# An antibody Fv against Protein UXT

An arginine on a helix of Protein UXT, from Aphidomorpha, is the landmark of this site, met by both CDR-H1 and CDR-H2 of the starting antibody Fv. All structures and outcomes here are computed predictions, not measurements.

Target: MSSSSSQSQSGEQRVAKFETFINDVLKDSLKQISAALDVINDQISELEDVRNTVDTMSQLAGELPAGKPLKTRVNVGCDFFMQANADVRTFLVCVGLGCYVEYTRDETLAHVRVRTKLLKERADDLRDQGARVRAQITLALHCIQAEQGLL

Starting Fv: VH: DVQLVESGGGLVQPGGSRKLSCAASGFTISKHDMHWVRQAPEMGLEWVAYIFQLYSFTYYGDTVKGRFTISRDNPKNTLFLQMTSLRSEDTAMYYCAREIEPGIEFGNGMDYWGQGTSVTVSS VL: NIMLTQSPSSLAVSAGERVTMSCKSTQSLYLSILNANMLAWYQQKPGQSPKLLIYWASTRDSGVPDRFTGSGSGTDFTLTINSVQPEDLAVYYCHQQNLIQTFGGGTKLEIK

Here is the predicted structure of the unmutated complex.
Amino acid sequence: MSSSSSQSQSGEQRVAKFETFINDVLKDSLKQISAALDVINDQISELEDVRNTVDTMSQLAGELPAGKPLKTRVNVGCDFFMQANADVRTFLVCVGLGCYVEYTRDETLAHVRVRTKLLKERADDLRDQGARVRAQITLALHCIQAEQGLL
Amino acid sequence: DVQLVESGGGLVQPGGSRKLSCAASGFTISKHDMHWVRQAPEMGLEWVAYIFQLYSFTYYGDTVKGRFTISRDNPKNTLFLQMTSLRSEDTAMYYCAREIEPGIEFGNGMDYWGQGTSVTVSS
Amino acid sequence: NIMLTQSPSSLAVSAGERVTMSCKSTQSLYLSILNANMLAWYQQKPGQSPKLLIYWASTRDSGVPDRFTGSGSGTDFTLTINSVQPEDLAVYYCHQQNLIQTFGGGTKLEIK
């Protein structure tokens, strides 16, 4: 015949198993997902800054007198660089592996739009992965409370 | 623009049934935890029900457990509250509420609320 | 169930004054497994739906003015309004979210 003392020890062991799984496996997975999301969100923010810079430079170039170049130096991050010449009609864009391609304003903005879209899709996938880990944690918490007679 | 619009309220007899709807726009309800909260006339807030963003993990307040069912139709972007065995103390304004987009966190609070739909249970 | 007791039930102050209101829980709201206090504060102005102010005991929701400050942990929590404005006239509710959720009874704030 089981005793209440024996029953309590068994229940405490099951609770400890769930708590260990949450702390050692599930929380670590969430930390990794969160870190990946932070990186992607920073990259999206940098691309938004590039878009604003391109728009500002294009507006300034349109306001300059003929023959008077605009001087600027911009390292905008995310593999985007602006030539220091006064032209500002074209942009040097890093396309990977240290290779740069000269783009017009419109080509640069299209490139930014495509990269931003891809990054947002990857962020959404990471959020979906996070939701699945949250589901496992929620289920484990439910089991803990059920074992403790709180549900 | 995020919007939550409750409907389906009205007058109902004790022991009756009613299904409330909450139409969501401007976001996808399957990406958020969702709640129903009610407020009787001249009274405080009472949490009624919760549904986790994924699957059918649901929880209920003690006063409604066994009588109310929260559910959603993801293709229609709509949350529901099926109420049965209604009592006079179920008379309240019923709010649909969205929890802050969780990312990977819990307990983020309910950042958008509808305007509510009124349910009156009287003989 | 975890019960939340808010005090005072009502109070009246002049604009510009500092206001403090309390929310006490019958059980700790700190979940060590999540490293968080599962306590939120809501504002409900007359005739309106509730609005989130604070979650995780001390984190302001986006767009909430700096004058609103949440503090406390475990069983004792406080909402402070550092310089009350006329538009702060409302009932304030605390809410706990440990699977089975509850609201406090509310604190009604009036401006003299």

Numbering is sequential along each chain. Binder residues are marked heavy or light, and unmarked residues belong to the target.

## The charged patch and CDR-L3

With heavy D33S and light I100T in round 1, the predicted association deteriorates. Originally, heavy D33 forms a salt bridge with R134 and light I100 rests against L151. Serine lacks the charge and threonine is less hydrophobic, but the variant has no reliable pose to confirm either explanation.

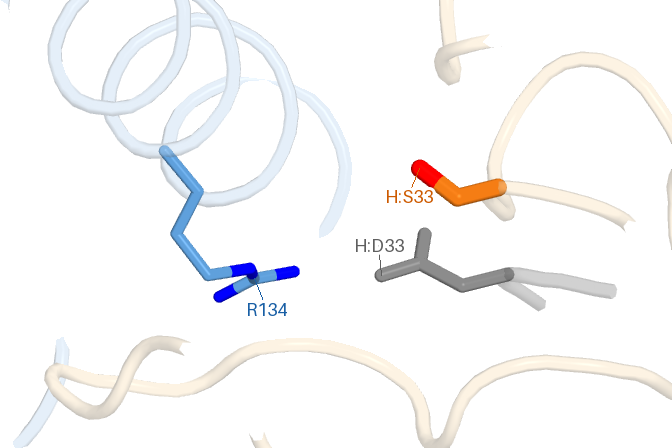
Heavy D33S beside target R134, with the old side chain gray, the new one orange and target residues blue. Only one of the repeated predictions is pictured each time, with dashes for its possible hydrogen bonds; the text counts only contacts that most of the models share.

Round 2 tests heavy K31R, T58K and P102S; the predicted verdict is beneficial. Heavy R31 keeps the lysine's salt bridge to D128 and also reaches D124. Heavy S102 adds a backbone hydrogen bond to R134, while heavy 58 stays clear of the target. Either new contact could help, and all three replacements enter the current lead.

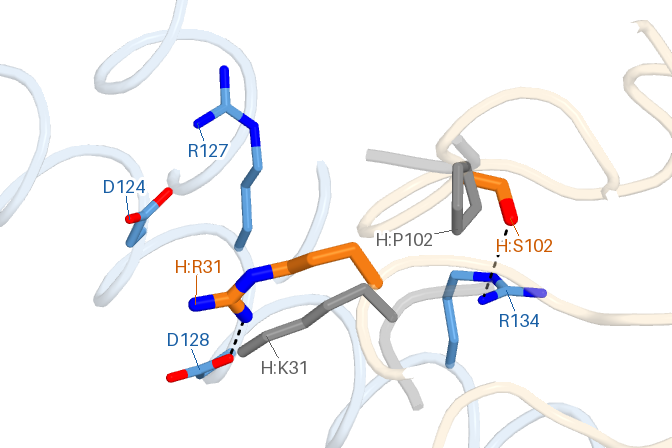
Heavy K31R and P102S with target D124, R127, D128 and R134.

In round 3, heavy R31L and light L99G are predicted to destabilize the complex. No trustworthy pose emerges. Leucine cannot pair with D128 as heavy R31 does, and glycine removes the light L99 side chain that lies against H142 and Q145.

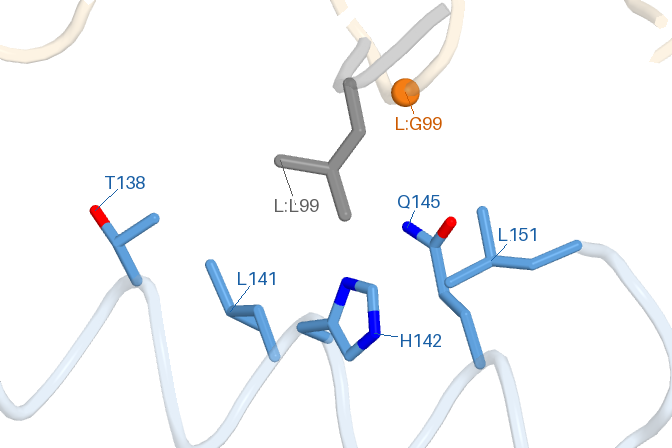
Light L99G, laid onto the earlier pose, with target L141, H142, Q145 and L151.

Modelled binding weakens in round 4, with heavy L54M and light N98L and L99Y. Heavy M54 adds D128 to its contacts with A131 and R132, and light 98 still only grazes Q145. Light Y99 trades H142 for L150, and heavy Y59 loses its hydrogen bond to H142, suggesting that the larger ring fits poorly.

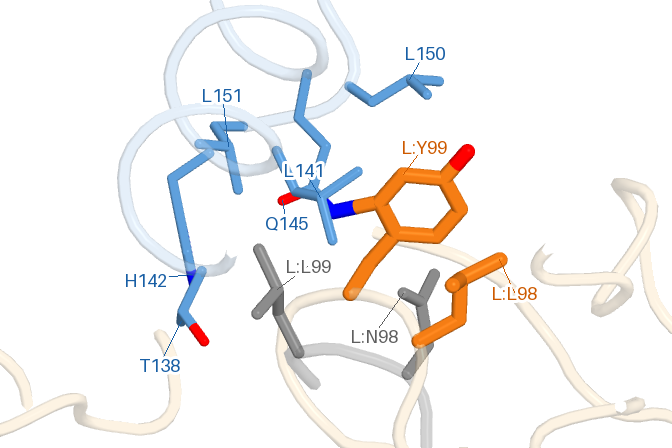
Light L99Y and N98L with target H142, Q145 and L150.

## Loop contacts along the helix

Heavy G103D and light L34F, in round 5, are judged favorable by the model. Heavy 103 exchanges a backbone hydrogen bond with A131 for a salt bridge to R127. Light L34 only brushes K27 and I137, whereas phenylalanine settles against I137 and L141. Charge pairing and fuller hydrophobic cover are both plausible gains, and the pair joins the current lead.

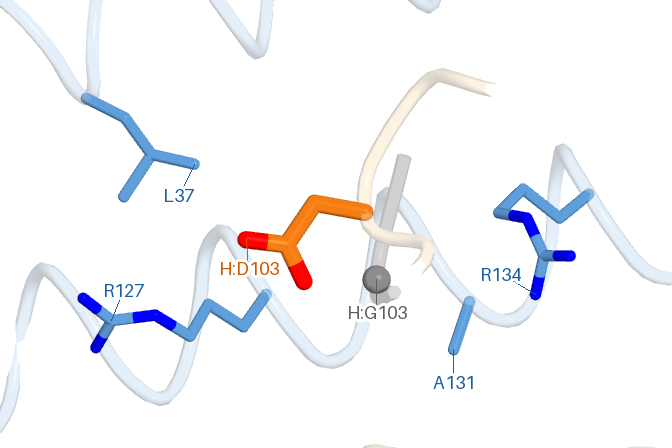
Heavy G103D with target R127, A131 and R134.

Round 6 brings heavy Y55G and light I100L, which are predicted to stabilize the complex. Heavy 55 gives up its contact with A135, while light 100 goes from skimming L151 to packing against it, perhaps because leucine branches farther from the backbone. Both are carried forward, although heavy R31 loses its D128 salt bridge and sits near the like-charged R127.

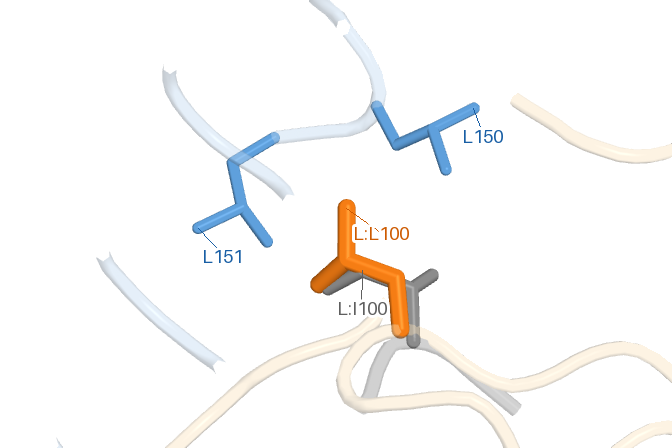
Light I100L with target L150 and L151.

With heavy F57Y and F106Y in round 7, the computed association declines. Heavy Y57 stays on A135, T138 and L139 and adds a hydrogen bond to the A135 backbone. Heavy 106, previously just touching R134, now lies against R134, I137 and T138 and hydrogen-bonds to T138 and the R134 backbone. These gains do not explain the result, though burying hydroxyls may cost more than their bonds return.

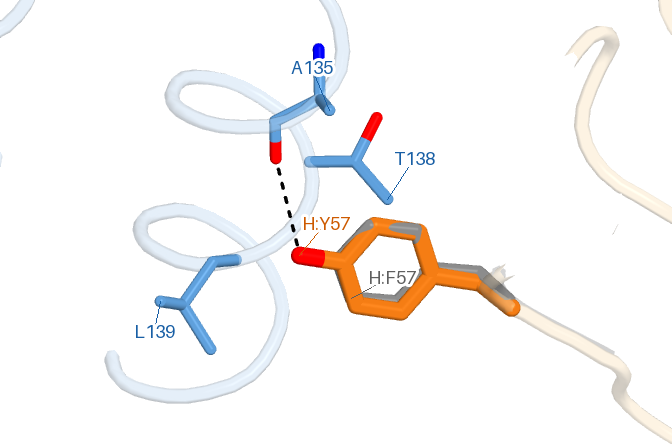
Heavy F57Y with target A135, T138 and L139.

Round 8 tries heavy D33T and F106I; the prediction is strongly detrimental. Heavy T33 loses the salt bridge to R134, heavy 106 shifts from R134 to L141, and heavy F52 also leaves R134. As in round 1, removing the aspartate accompanies a setback, suggesting that R134 needs its counter-charge.

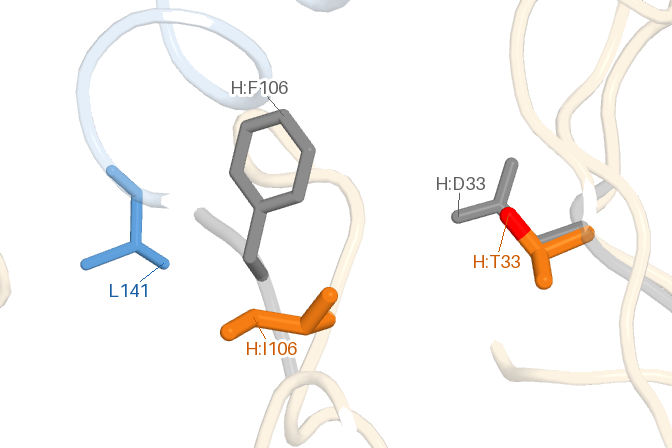
Heavy F106I and D33T with target L141, the old binder laid onto the new pose.

## The C-terminal end and the N-terminal helix

Light L99D and L100Y are predicted to destabilize the complex greatly in round 9. The lead's leucines together cover L141, H142, Q145 and L151, but neither new residue holds a contact, and light N98 loses its hydrogen bond to Q145. This largely nonpolar surface probably suits neither a carboxylate nor a bulky phenol.

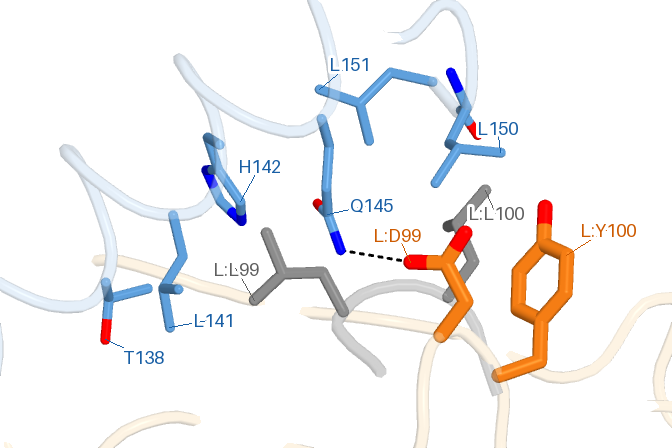
Light L99D and L100Y with target L141, H142, Q145 and L151.

With heavy F57L and light I33S in round 10, predicted binding falls sharply. Heavy L57 keeps A135 and T138 but misses L139. Light S33 retains the backbone hydrogen bond to K27 and gains a hydrogen bond to N23, but abandons the isoleucine's packing against E19 and I22. The new polar bond apparently cannot offset the lost packing.

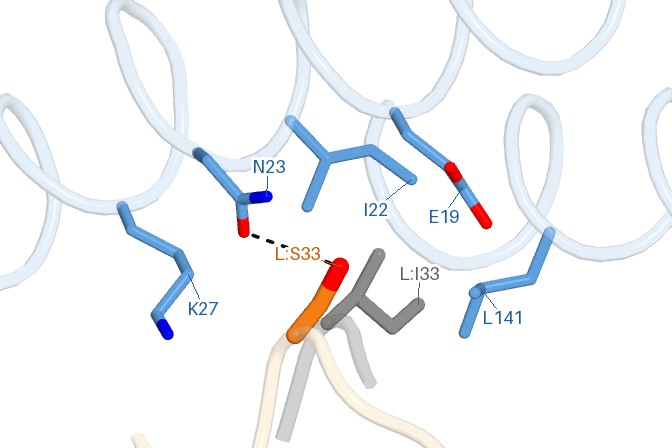
Light I33S with target E19, I22, N23 and K27.

Round 11 combines heavy F106D with light N98H and L99A; the computed verdict is very unfavorable. Heavy D106 makes no lasting contact, despite the old ring's proximity to R134. Light H98 keeps only a backbone hydrogen bond to Q145, and light A99 merely grazes Q145 and L150. Light F34 leaves I137 for L141 and light L100 leaves L151, suggesting a wider loosening.

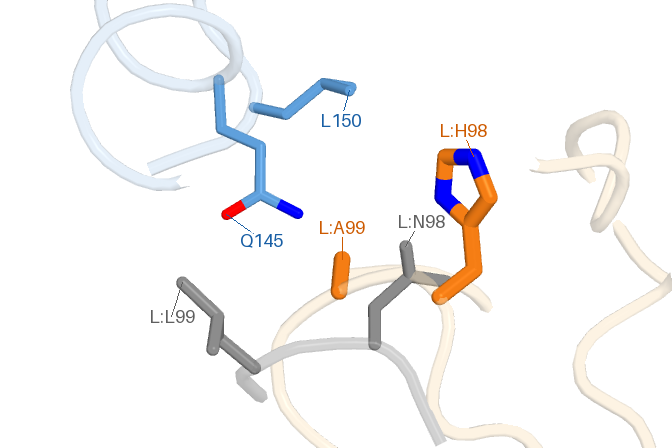
Light L99A and N98H with target Q145 and L150, the old binder laid onto the new pose.

In round 12, light L31Y and F34Y leave the modelled complex much less stable. Light 31 remains marginal near Q145, while light 34 goes from packing on I137 to brushing K27, I137 and L141. The heavy D33 salt bridge and the heavy I104 contact with L30 also vanish, so the tyrosines may disturb how the whole Fv sits.

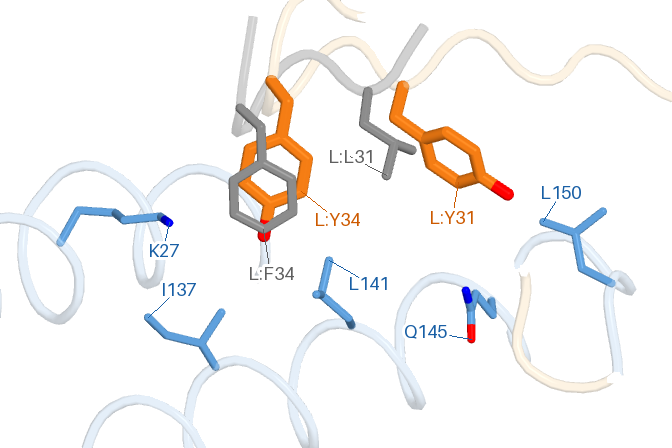
Light F34Y and L31Y with target K27, I137, L141, Q145 and L150.

## The two ends of the site

With heavy R31Q, heavy F57I and light L99P in round 13, the expected association worsens. Heavy Q31 removes the like-charge pairing with R127 and scarcely contacts it, and heavy I57 preserves the ring's partners. Light P99 holds only Q145, releasing L141, H142 and L151, which makes it the likeliest cause.

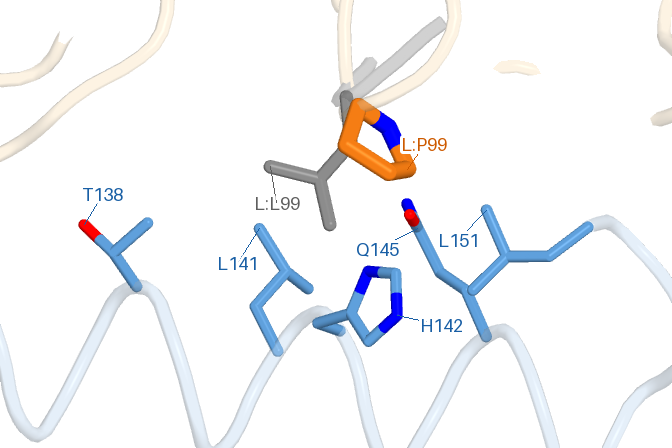
Light L99P with target L141, H142, Q145 and L151.

Round 14 tests heavy R31G and E105K; the predicted effect is negligible, and the current lead stands. Heavy 31 loses both its packing and its possible repulsion with R127, which may cancel. Heavy 105 loses only a faint contact with R134.

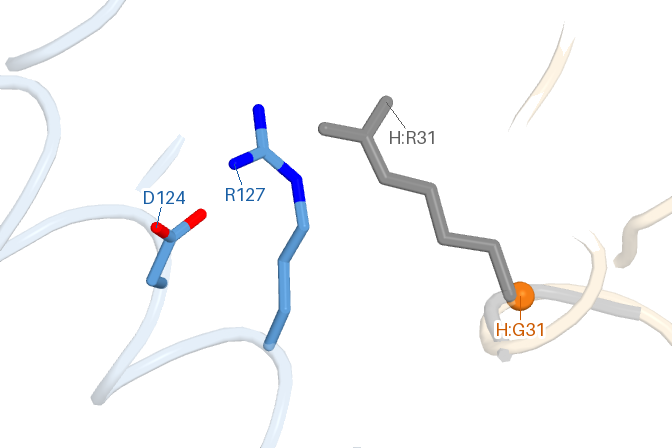
Heavy R31G with target D124 and R127.

## The whole interface

The best design is the lead from round 6, carrying heavy K31R, Y55G, T58K, P102S and G103D with light L34F and I100L. It is predicted to bind far better than the start, with moderate confidence in the interface.

Final Fv: VH: DVQLVESGGGLVQPGGSRKLSCAASGFTISRHDMHWVRQAPEMGLEWVAYIFQLGSFKYYGDTVKGRFTISRDNPKNTLFLQMTSLRSEDTAMYYCAREIESDIEFGNGMDYWGQGTSVTVSS VL: NIMLTQSPSSLAVSAGERVTMSCKSTQSLYLSIFNANMLAWYQQKPGQSPKLLIYWASTRDSGVPDRFTGSGSGTDFTLTINSVQPEDLAVYYCHQQNLLQTFGGGTKLEIK

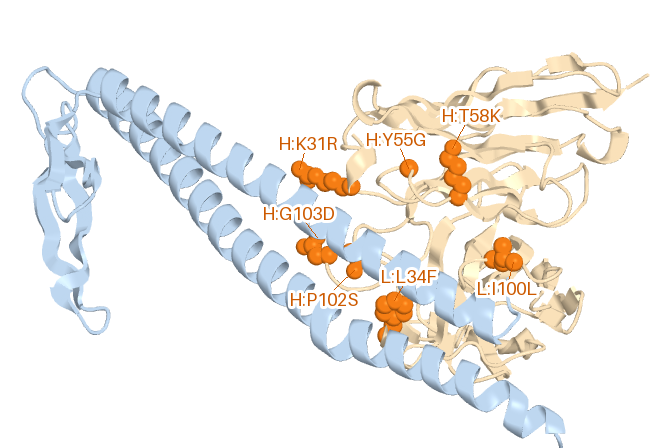
The final complex, target pale blue and binder pale orange, with side chains that differ from the start as orange spheres.

No replacement is tested alone, so preferences at single positions are inferences. The predictions favor aspartate at heavy 33 facing R134, with heavy F52 and Q53 alongside and heavy Y59 hydrogen-bonded to H142. Aspartate at heavy 103 is also favored, although its R127 salt bridge is not a steady feature of the final model. Heavy 31 and 105 appear tolerant.

Elsewhere, the predictions favor closely fitting hydrophobic side chains: heavy F57 on A135, T138 and L139, light I33 on E19 and I22, light F34 on I137, and leucines at light 99 and 100 across L141, H142, Q145 and L151. They disfavor designs that neutralize heavy 33, replace light L99 or heavy F106, or put polar groups on these packing surfaces, even when new hydrogen bonds form.